A helical minibinder against a DUF3077 protein

Our target is a DUF3077 domain-containing protein from Oxalobacteraceae: MTRINTSPQLSQTAARSEHQSFSLLADELRFDASAQFMALTLDLSQGIKTCLSLIHASHLAREEDDDAYPPMLNVADTEGLTRMAMAAAGVLSERAGSHIDILNASHMKAGEQTLSN

Our starting binder has 74 residues: SEERSKKIEELVYKILSLWLSYFELQDEIIIILEGEDIDEEDKEEIEELMEEAEEINEEIRKYKAELRKVLQEQ

The site is largely helical. The binder's first helix runs along a hydrophobic stretch that includes target L40, L44, L81, M84 and A88, with charged D43 and R95 alongside. Its second helix meets target F22, R30 and F31. Everything here, structures and outcomes alike, is computed from models of the interface rather than measured. Each round modifies the best design so far, the incumbent.

Round 1. Predicted binding by the L33M variant trails that of the incumbent. Binder L33, in the first helix, rests against target F31, A33 and Q36. Methionine is also hydrophobic, but its extra reach may be hard to accommodate. No reliable pose emerges to test that idea.

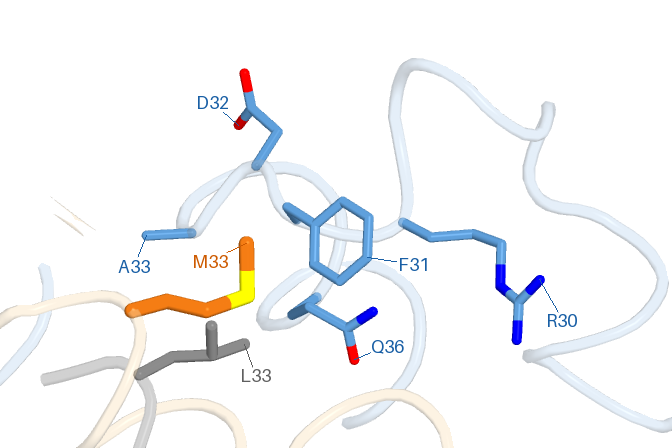
L33M near target F31, A33 and Q36, with the old side chain gray, the new one orange and target residues blue. Throughout, dashed lines are the polar contacts of just the one model drawn; the text counts only contacts that most of the models share.

Round 2. So, I29Q versus the incumbent: the variant is predicted to bind more weakly. Binder I29, a turn earlier, lies against target F22 and Q36. The variant's placement is uncertain, but an amide is plausibly a poorer neighbor for that aromatic ring than isoleucine's hydrocarbon.

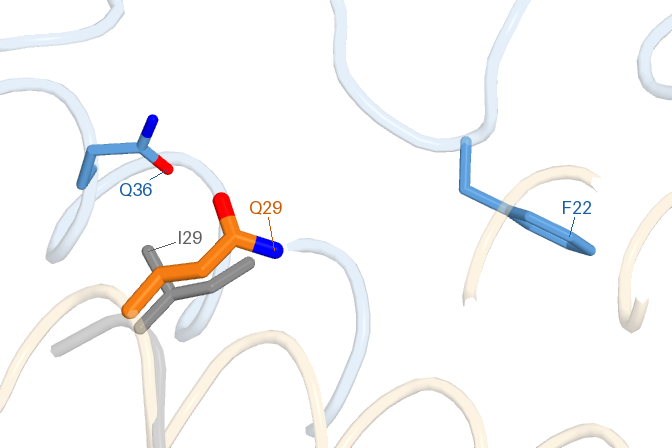
I29Q beside target F22 and Q36.

Round 3. Following E54Q, computed affinity is roughly maintained. Binder E54, in the second helix, hydrogen-bonds to target S21, whereas glutamine only grazes target F22. Binder L20 also loses touch with target M84. Neither the charge nor that hydrogen bond seems essential, and the incumbent stays.

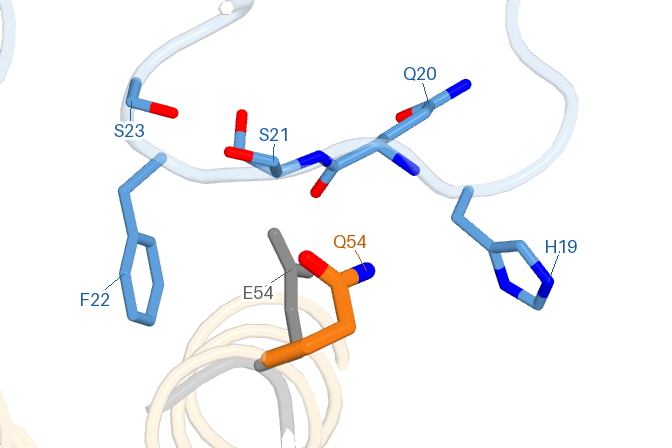
E54Q beside target S21 and F22.

Round 4. Once W19L is introduced, the modelled interaction weakens. Binder W19 spreads its ring over target G47, C51 and A88. Such small residues leave room for a large partner, and leucine probably cannot fill it, although the variant yields no trustworthy pose.

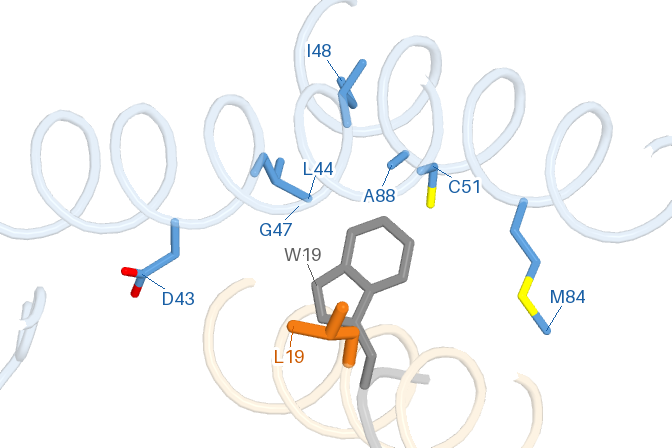
W19L facing target G47, C51 and A88.

Round 5. The K43N form is expected to grip the target less tightly. Binder K43, in the second helix, leans on target F31. Lysine offers a long hydrocarbon stem that asparagine lacks, which may explain the loss, but the new complex cannot be placed with confidence.

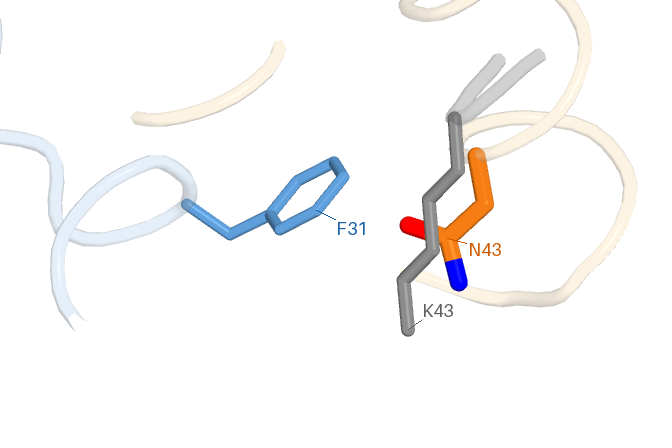
K43N next to target F31.

Round 6. For A53I+R61S, predicted binding is lower. Both positions are in the binder's second helix, where A53 touches target F22 and R61 has no consistent partner. Isoleucine adds bulk, while serine removes a charge and favors helices less. Without a dependable pose or separate variants, we cannot apportion the blame.

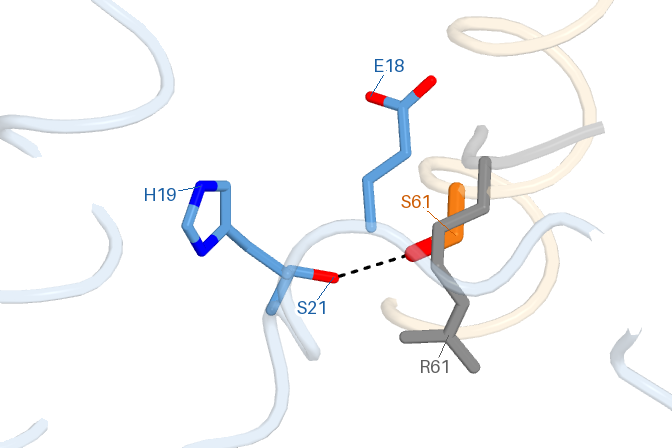
R61S near target E18, H19 and S21.

Round 7. Modelled binding by the A53N variant falls behind the incumbent's. This time the binder's alanine changes alone, and again the pose is unresolved. Its methyl group meets target F22, so I suspect that a larger, polar side chain fits poorly there.

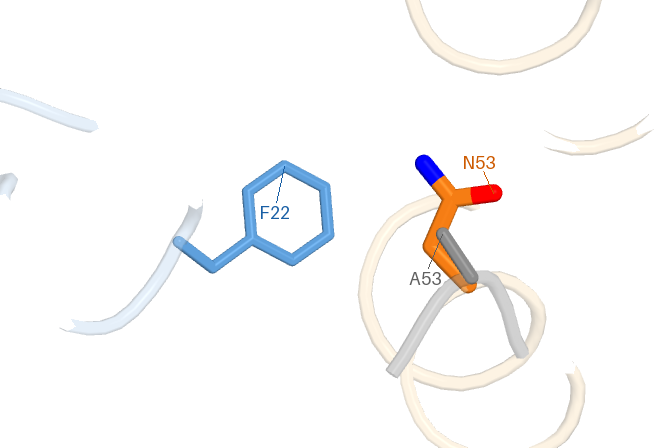
A53N next to target F22.

Round 8. So, L16Q against the incumbent: the variant is predicted to bind tighter. Binder L16, in the first helix, contacts target L81 and M84; glutamine keeps M84 and exchanges L81 for G80. Binder I8, E9 and V12 also loosen their packing on target M72, D77 and L73, respectively. These contacts do not explain the gain. We carry L16Q forward.

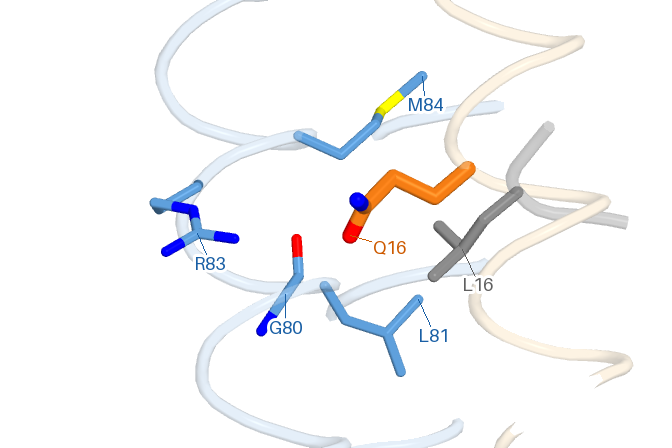
L16Q among target G80, L81 and M84.

Round 9. With I8L, computed affinity decreases. Early in the binder's first helix, I8 now only brushes target M72, L73 and D77, and leucine brushes just M72 and L73. Meanwhile, binder W19 gains contact with target A88. Such faint changes offer no clear reason for the decline.

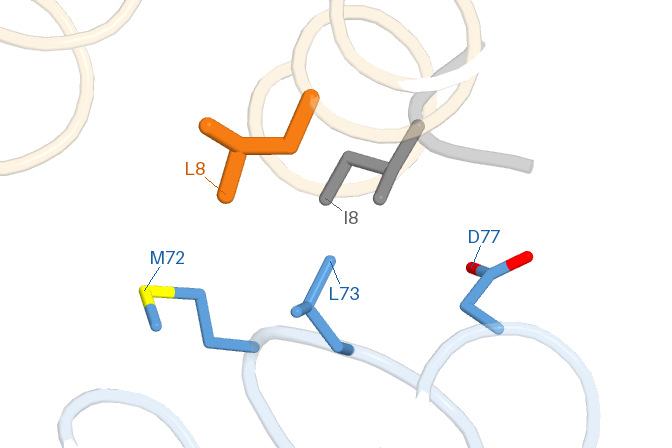
I8L near target M72, L73 and D77.

Round 10. Once E34D is in place, the predicted interaction weakens. Binder E34, late in the first helix, forms a salt bridge with target R95 and touches I102. Aspartate retains only I102, presumably because it is too short to reach the arginine. Elsewhere, binder W19 gains target A88, but binder L20, F23 and I29 each lose some packing.

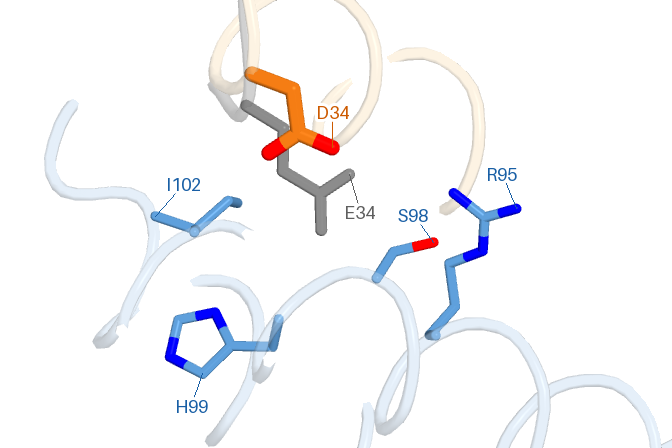
E34D near target R95 and I102.

Round 11. The L33W form is expected to hold the target far less tightly. We are back at the binder leucine beside target F31, A33 and Q36. No credible pose results, but together with methionine, tryptophan suggests that this spot resists anything longer or bulkier than leucine.

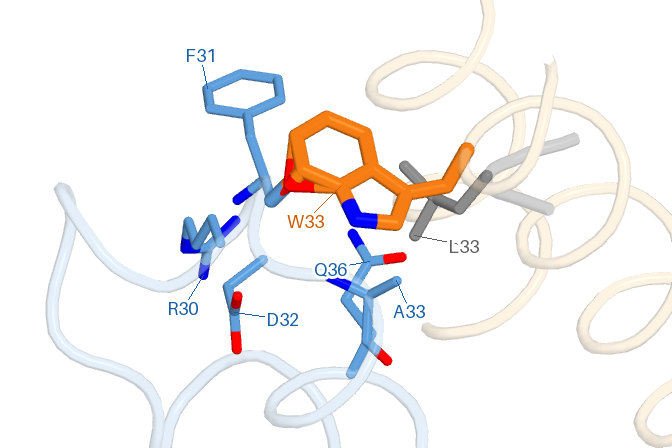
L33W beside target F31, A33 and Q36.

Round 12. For K64L, predicted binding is higher. Binder K64, in the second helix, scarcely reaches target T50, whereas leucine settles against it, plausibly suiting threonine's methyl group. Along that helix, binder E54 gains packing on target F22, binder R61 hydrogen-bonds to the target's H19 backbone, and binder R68 pairs with target E18. This apparently outweighs losing the contact of binder F23 with target D43 and the bridge from binder E34 to target R95. K64L joins the incumbent.

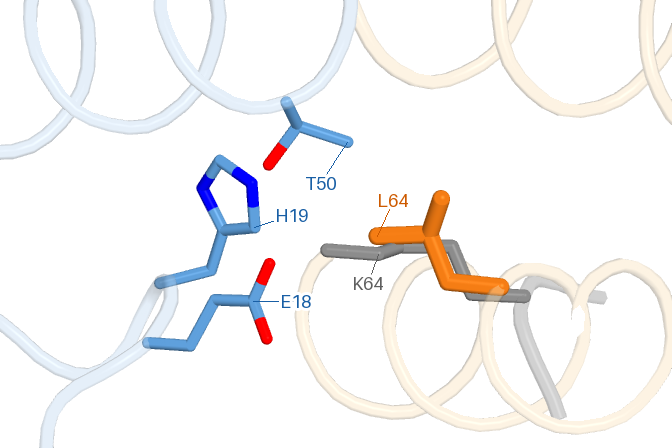
K64L with target E18, H19 and T50.

Round 13. Computed binding by the A53Q variant trails the incumbent's by a wide margin. Glutamine still touches target F22, as alanine does, but binder Q26 loses its contact with that ring, even as binder L67 gains target L54. As with asparagine, the likely problem is crowding around F22.

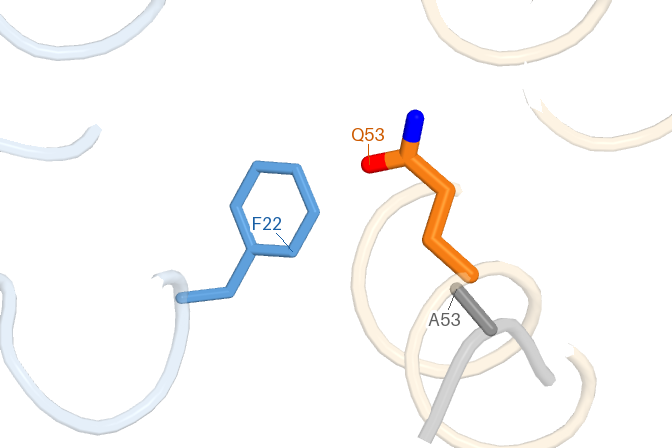
A53Q against target F22.

Round 14. So, Q26R versus the incumbent: the variant is predicted to bind more strongly. Binder Q26, in the first helix, lies against target F22 and L40. Arginine preserves that packing and adds a salt bridge to target D43, so its long stem and positive tip both seem useful. Binder F23 also gains target A87, and binder E34 recovers its bridge to target R95. We keep Q26R.

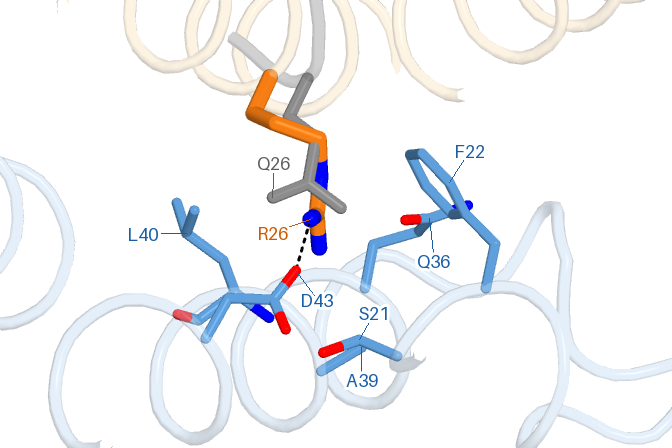
Q26R with target F22, L40 and D43.

Round 15. Following F23M+M50L, modelled affinity increases. In the binder's first helix, methionine inherits phenylalanine's contacts with target L44, A87, A88 and V91. In the second, leucine takes over methionine's contacts with target F22 and R30. Nearby, binder W19 gains a hydrogen bond to the target's M84 backbone and packing on A88. A subtly better hydrophobic fit is plausible, but neither substitution can be credited alone. Both go forward.

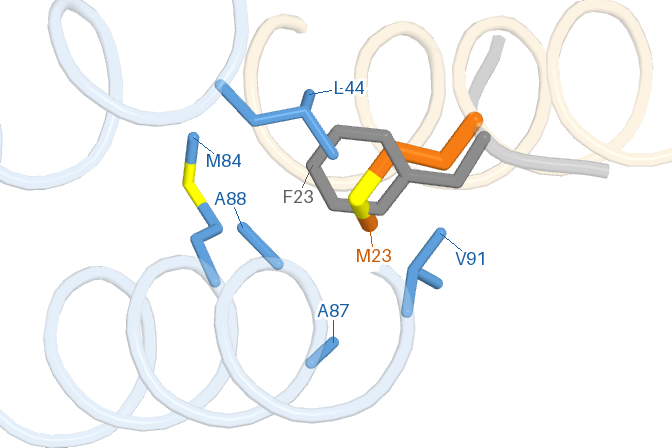
F23M facing target L44, A87, A88 and V91.

Round 16. Once L33A is introduced, the predicted interaction persists essentially unaltered. The binder's alanine gives up target F31 and Q36 but keeps target A33, which binder E34 now touches too. This position appears to tolerate shrinking better than growth. The incumbent stays.

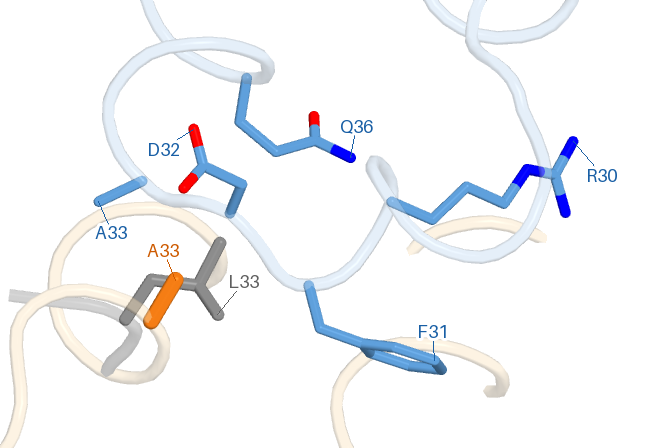
L33A near target F31, A33 and Q36.

The best design overall carries L16Q+F23M+Q26R+M50L+K64L. It has a confidently modelled interface and is predicted to bind far better than the starting binder.

Here is its sequence: SEERSKKIEELVYKIQSLWLSYMELRDEIIIILEGEDIDEEDKEEIEELLEEAEEINEEIRKYLAELRKVLQEQ

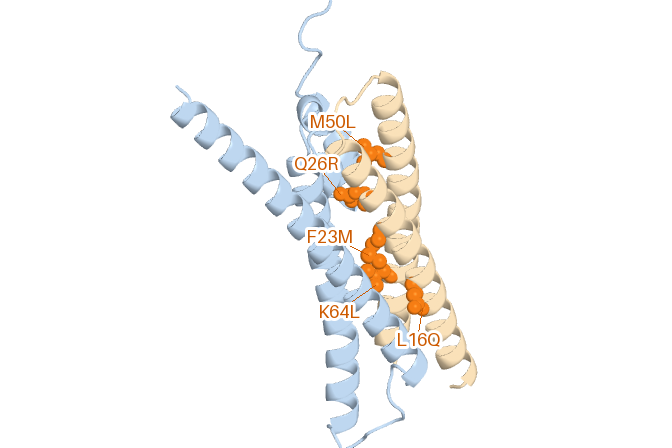
The final complex, with the target pale blue, the binder pale orange and side chains that differ from the start as orange spheres.

So what does this target want? Along the binder's first helix, the predictions favor a large ring at 19, over target G47 and A88, and a hydrophobic side chain at 29. They favor charges with enough reach: arginine at 26 for target D43, and glutamate at 34 for target R95. Glutamine is preferred to leucine at 16, and isoleucine to leucine at 8, for reasons that remain unclear.

Along the binder's second helix, they favor lysine's long stem at 43 against target F31, a small alanine at 53 against target F22, and leucine at 64 against target T50. Methionine at 23 and leucine at 50 are supported as a pair, while 54 accepts glutamate or glutamine. Finally, the predictions argue against shortening binder residues 19, 34 or 43, putting an amide at 29, or adding bulk at 33 or 53.